The target was the NIF system FeS cluster assembly NifU C-terminal domain-containing protein from Gammaproteobacteria.

Target sequence: MSADHEAQLQALLSLDPGHIYSDDELDAIEALDPALALRIDRVQTLAQREGPVAAAGPVEPDQVAAAVEEARCILMQDGGDIELVAVEGSVVRVRMKGACVGCPRSVLDLRNVVERLVKRRSPGVTEVVNVF

Starting minibinder sequence: NMRRFYREVVRRALRSMRRLSRRTRRLAKEFFYDEMDRVFRETRGERERRRLYREAFERMREFARSQ

All structures and binding outcomes described here came from computed models of the complex and assessment of their interfaces, not from measurements.

The first binder mutant, R22K/K29R/D37T, ranked worse than the starting design, which remained the current lead. All three mutations lay in helix 2. R29 formed a salt bridge with target D27 instead of target D41, and T37 kept a hydrogen bond to target Q77 but lost the aspartate's salt bridge to target R42. K22 only grazed the target, and binder R7 came close to the like-charged target R105. No single change could be assigned the blame.

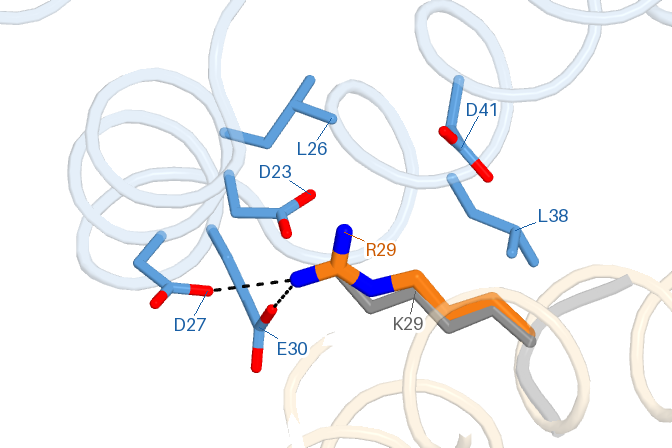
K29R near target D27 and D41, with the old binder laid onto the new pose (old side chain gray, new one orange, target residues blue). These views use one predicted model apiece and draw its polar contacts as dashes; a bond that most other predictions lack is treated as absent in the text.

S16A/D37T/R61K was predicted to strengthen binding and became the current lead. T37 replaced the salt bridge to target R42 with a hydrogen bond, keeping a polar link without the charge. Positions 16 in helix 1 and 61 in helix 3 had no lasting target contact before or after. The contacts did not explain the gain, and D37T had also been part of the preceding, weaker-ranked mutant.

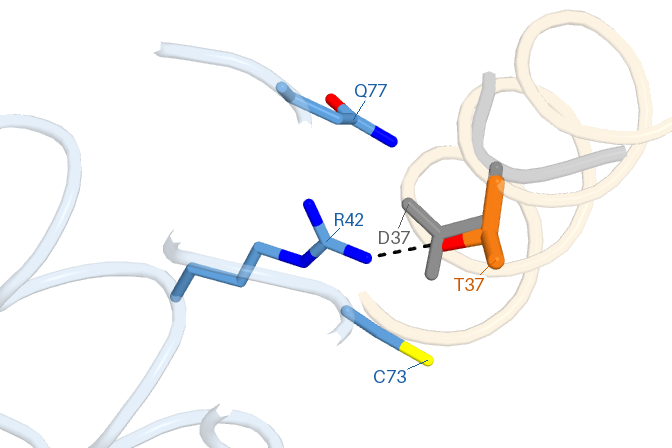
D37T beside target R42, C73 and Q77.

With R12E/R15Q/R59K, predicted affinity decreased sharply, and the mutant was dropped. Q15 in helix 1 lost the arginine's salt bridge to target E30, while positions 12 and 59 did not engage the target in either form. R12E and R15Q also lowered the binder's positive charge, which may have reduced its attraction to the target's acidic residues.

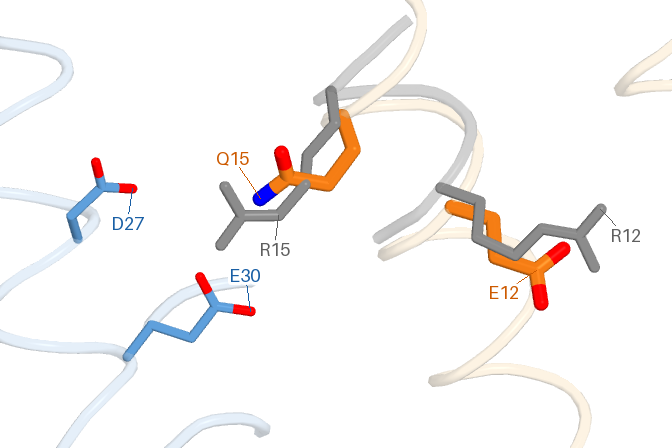
R15Q and R12E with target D27 and E30.

R7M/L14N/T37W ranked far worse than the current lead. In helix 1, M7 lay against target P34, A35 and L38 but could not keep the salt bridge to target D78, and N14 hydrogen-bonded to target D41 where leucine had packed. W37 exchanged the hydrogen bond to target R42 for contact with target C73 and Q77. The added packing apparently did not make up for the lost polar links.

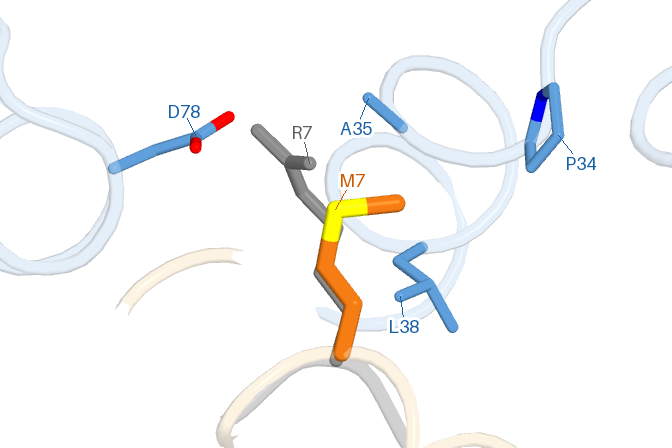
R7M among target P34, A35, L38 and D78.

The R15Q/E30R/Y33S mutant was expected to be a stronger binder and was adopted as the current lead. Y33 in helix 2 had rested on target R42 and T45 and hydrogen-bonded to target D41, whereas the much smaller S33 hydrogen-bonded to target R42. Position 30 moved from target R49 to T45, and Q15 again gave up the bridge to target E30. The binder shifted, losing some helix 1 contacts, but its R3 gained a salt bridge and a backbone hydrogen bond with target D78, against which binder Y6 now also packed. The smaller residue at 33 may have allowed this new seating, although it was not tested alone.

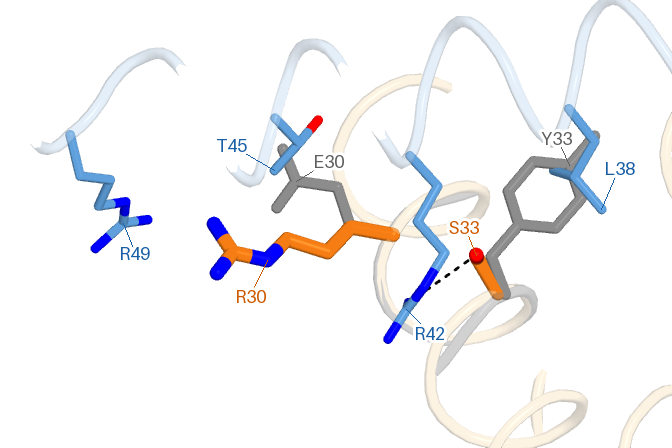
Y33S and E30R near target R42, T45 and R49, with the old binder laid onto the new pose.

L14H/R22N/S33Y was predicted to weaken binding greatly. L14 had covered target E30, P34 and L38, whereas H14 turned to target D41. Neutral N22 lost the salt bridges that R22 made to target D24 and D27 in the current lead. The restored Y33 made broad contact with target L38, D41, R42 and T45, but the bridge from binder R3 to target D78 disappeared, suggesting that a locally well-packed ring could come at a cost elsewhere.

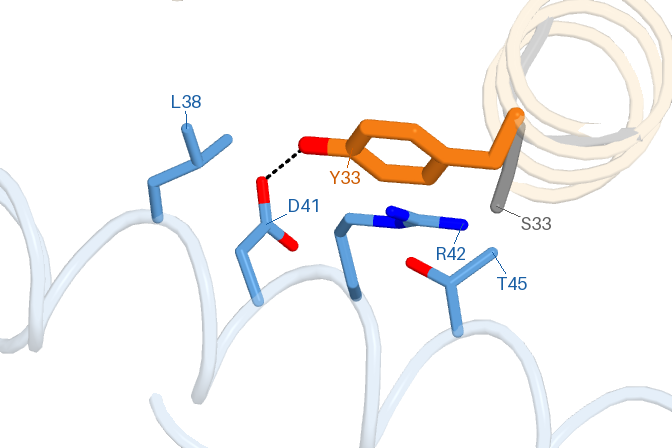
S33Y among target L38, D41, R42 and T45, with the old binder laid onto the new pose.

R3Q/R7H/S33D ranked worse and was not retained. Q3 and H7 still hydrogen-bonded to target D78, but neither kept its arginine's salt bridge. D33 paired with target R42, while neighboring binder D34 lost its own bridge to that residue. The new charge pair thus appeared only to replace an existing one, leaving the losses at target D78 uncompensated.

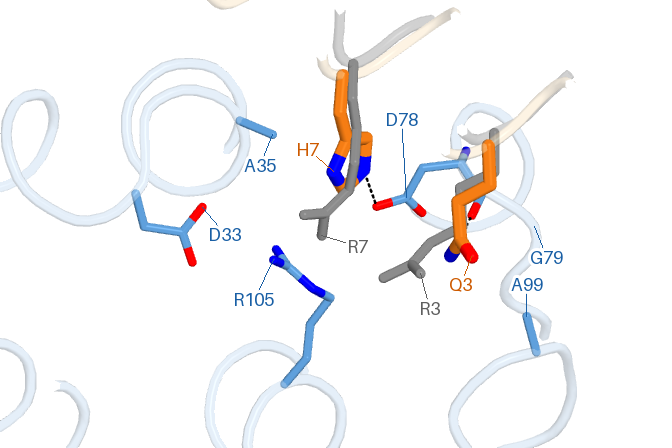
R7H and R3Q near target A35, D78, G79 and R105.

R22H/R26H/T37S was predicted to be very harmful, and the mutant could not be placed reliably on the target. In the current lead, R22 bridged to target D24 and D27, and R26 to target D23. Histidine, being shorter and mostly uncharged, was probably a poor partner for this acidic cluster. S37 retained a hydroxyl but lacked the methyl group of T37, a residue that had packed against target R42 and hydrogen-bonded to target Q77.

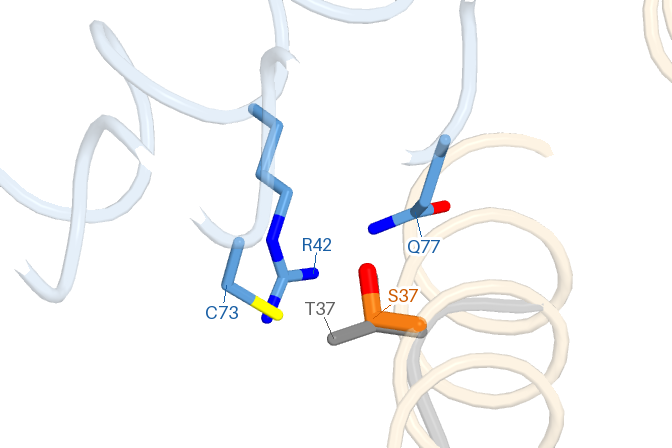
T37S near target R42, C73 and Q77, with the mutant laid onto the earlier design's pose.

Predicted affinity decreased steeply for L14Y/R22V/F40Y. No dependable binding mode emerged, so only the former contacts could be interpreted. L14 had sat against target E30, P34 and L38, and F40 against target C73, M76 and Q77. Tyrosine may have been too large or too polar for these partly hydrophobic sites, and V22 had no charge to offer target D24 and D27.

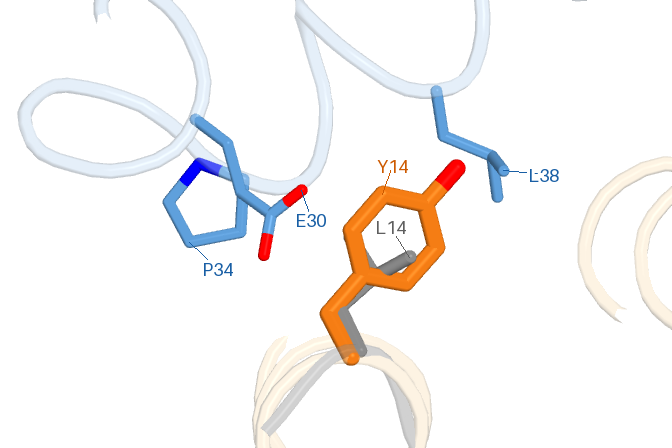
L14Y near target E30, P34 and L38, with the mutant laid onto the earlier design's pose.

The helix 2 mutant R30E/S33W/T37D was expected to be a much weaker binder. E30 touched target T45 and R49, D37 recovered its salt bridge to target R42, and W33 lay on target R42 and T45 in place of serine's hydrogen bond. The binder moved and gained bridges to target D23 and D27, but its R3 lost both polar links to target D78, and its R7 approached the like-charged target R39. As with S33Y, a large residue at 33 coincided with disruption at binder R3.

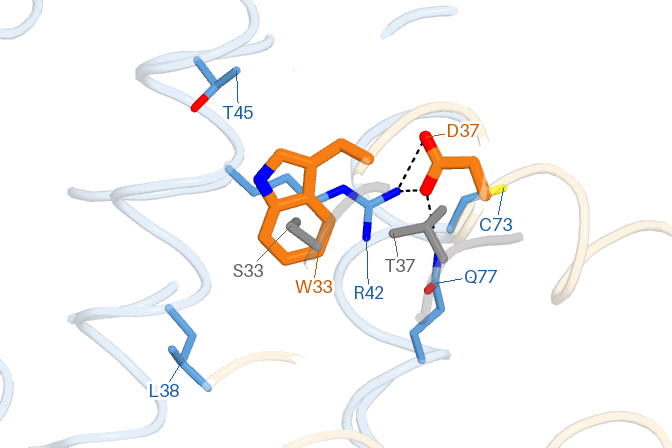
T37D and S33W with target L38, R42, T45 and Q77.

V10M/T37S/R41Y ranked far worse, with no well-defined complex. Compact V10 in helix 1 had fitted against target P34 and L38, where the longer methionine may have lacked room. In helix 2, the mutations trimmed T37 beside target R42 and Q77 and put a rigid ring where flexible R41 had touched target C73. Their separate effects were unresolved.

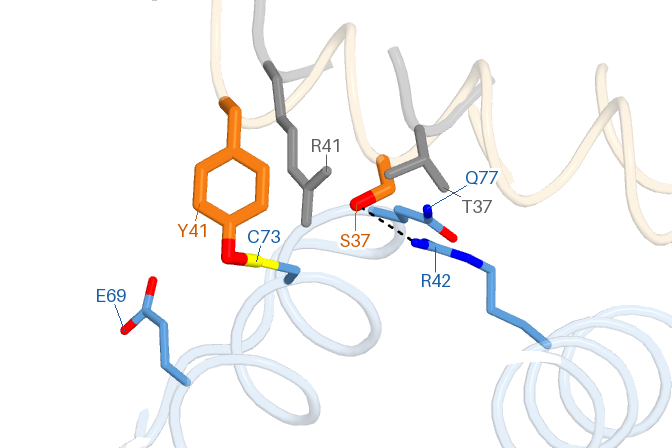
T37S and R41Y with target R42, E69, C73 and Q77.

For R25N/R26Y/K29L, predicted affinity decreased greatly, and the binder's placement became uncertain. R25 and R26 had formed salt bridges with target D27 and D23, respectively, while K29 had only brushed the target. Removing three positive charges from this part of helix 2 probably left it poorly matched to the acidic surface opposite.

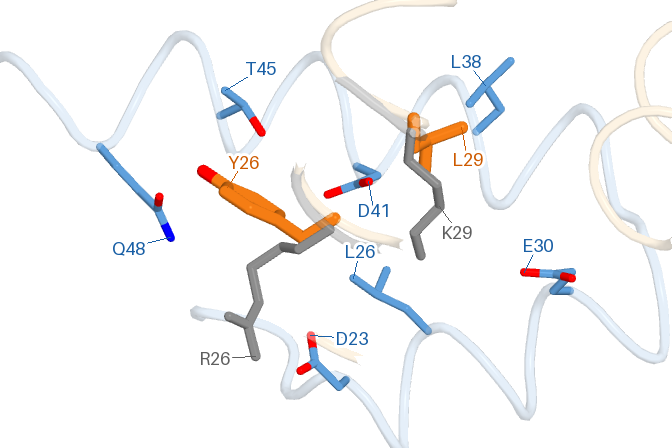
R26Y and K29L near target D23, L26, E30 and D41, with the mutant laid onto the earlier design's pose.

Y6A/R11K/R25A was predicted to weaken binding substantially and gave no trustworthy model of the interface. Alanine could presumably replace neither the Y6 ring against target Q77 and D78 nor the R25 salt bridge to target D27. R11K preserved the charge but changed the shape of a side chain that had leaned on target P34.

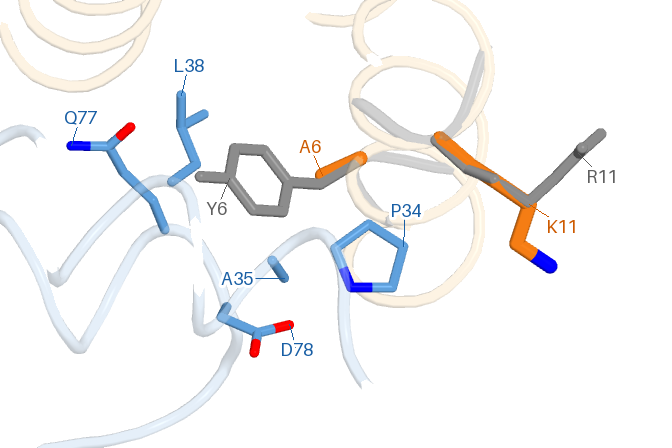
Y6A and R11K near target P34, Q77 and D78, with the mutant laid onto the earlier design's pose.

Q15R/R22K/S33H ranked far worse than the current lead. The restored R15 scarcely reached target E30. K22, although still positive, lost the bridges to target D24 and D27, suggesting that arginine's reach and broad guanidinium group mattered there. H33 kept a hydrogen bond to target R42 and added packing on target L38 and R42, but binder R30, T37 and F40 lost their packing against target T45, R42 and C73, respectively.

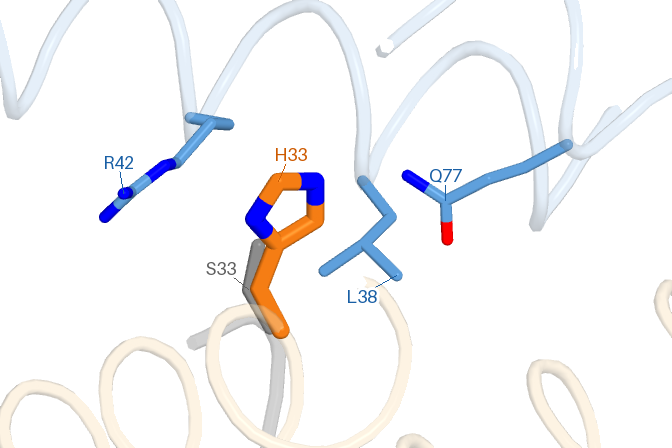
S33H beside target L38, R42 and Q77.

R18Q/R22G/R25Q was predicted to be highly harmful, and no convincing bound arrangement was found. The three arginines had linked helix 1 and the start of helix 2 to target E30, D24 and D27 through salt bridges. Glutamine offered hydrogen bonding but no charge, and glycine may also have loosened the helix.

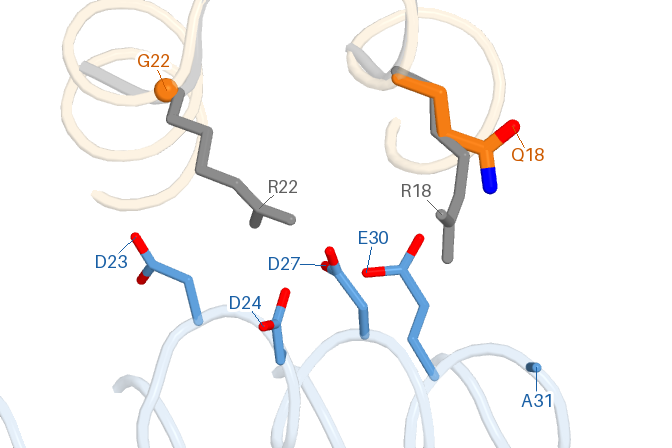
R22G and R18Q near target D23, D24, D27 and E30, with the mutant laid onto the earlier design's pose.

The R3K/Y6W/F32E mutant was expected to be a far weaker binder, and its position on the target was unresolved. Lysine may not have reproduced the hold of R3 on both the side chain and backbone of target D78. W6 enlarged the ring that had adjoined target Q77 and D78, and E32 introduced a charge where F32 had made hydrophobic contact with target L38.

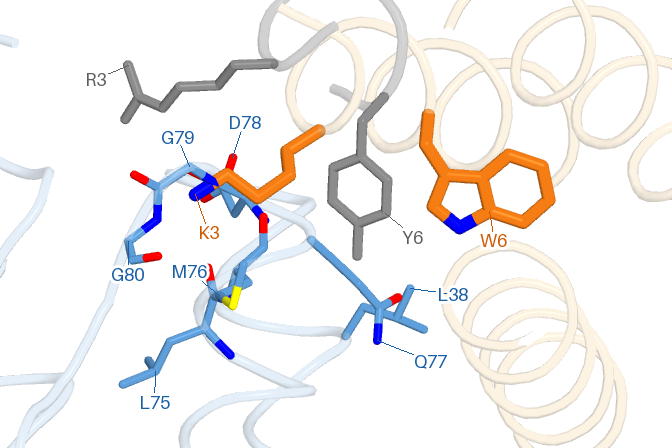
R3K and Y6W near target Q77, D78 and G79, with the mutant laid onto the earlier design's pose.

R3Y/R25Y/S33W ranked far worse and yielded no reliable complex. The tyrosines removed the charges that had paired with target D78 and D27, and tryptophan replaced the small serine next to target R42. The result was consistent with a preference for arginine at the two acidic sites and little bulk at 33.

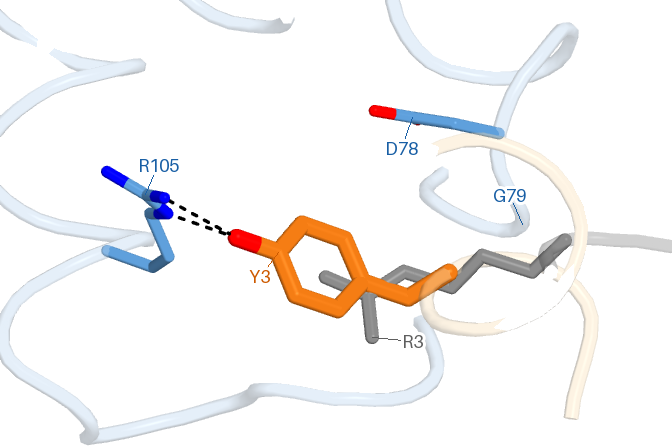
R3Y near target D78, G79 and R105.

The best design overall carried S16A, D37T and R61K together with R15Q, E30R and Y33S. It ranked far better than the starting design, and its interface was predicted with confidence.

Final sequence: NMRRFYREVVRRALQAMRRLSRRTRRLAKRFFSDEMTRVFRETRGERERRRLYREAFERMKEFARSQ

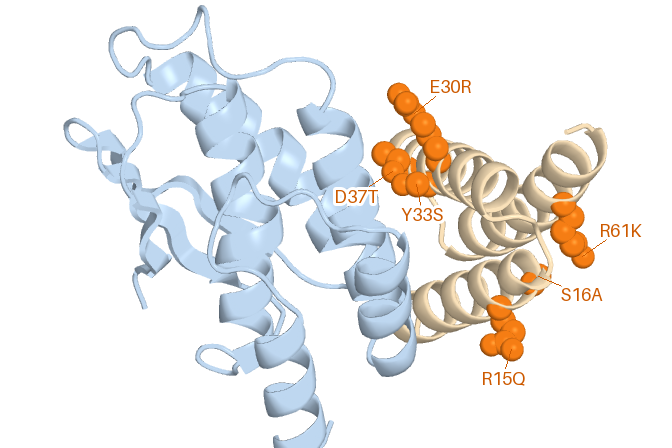
The final complex, with the target pale blue, the binder pale orange and the side chains that differ from the start as orange spheres.

Because mutations were always combined, the preferences at individual positions remained inferences. The predictions favored a binder that presented arginines to two acidic regions: binder R3 and R7 to target D78, and binder R18, R22, R25 and R26 to the target helix bearing D23, D24, D27 and E30. They also favored hydrophobic binder residues V10, L14 and F32 around target P34 and L38, the Y6 ring against target Q77 and D78, and F40 against target C73, M76 and Q77. Facing target R42, the preferred binder residues were the small hydroxyl-bearing S33 and T37, with D34 supplying the salt bridge. The changes to avoid, according to the predictions, were replacing the salt-bridging arginines of this interface, even with lysine, placing a bulky ring at 33, and adding size or polarity at the hydrophobic contacts.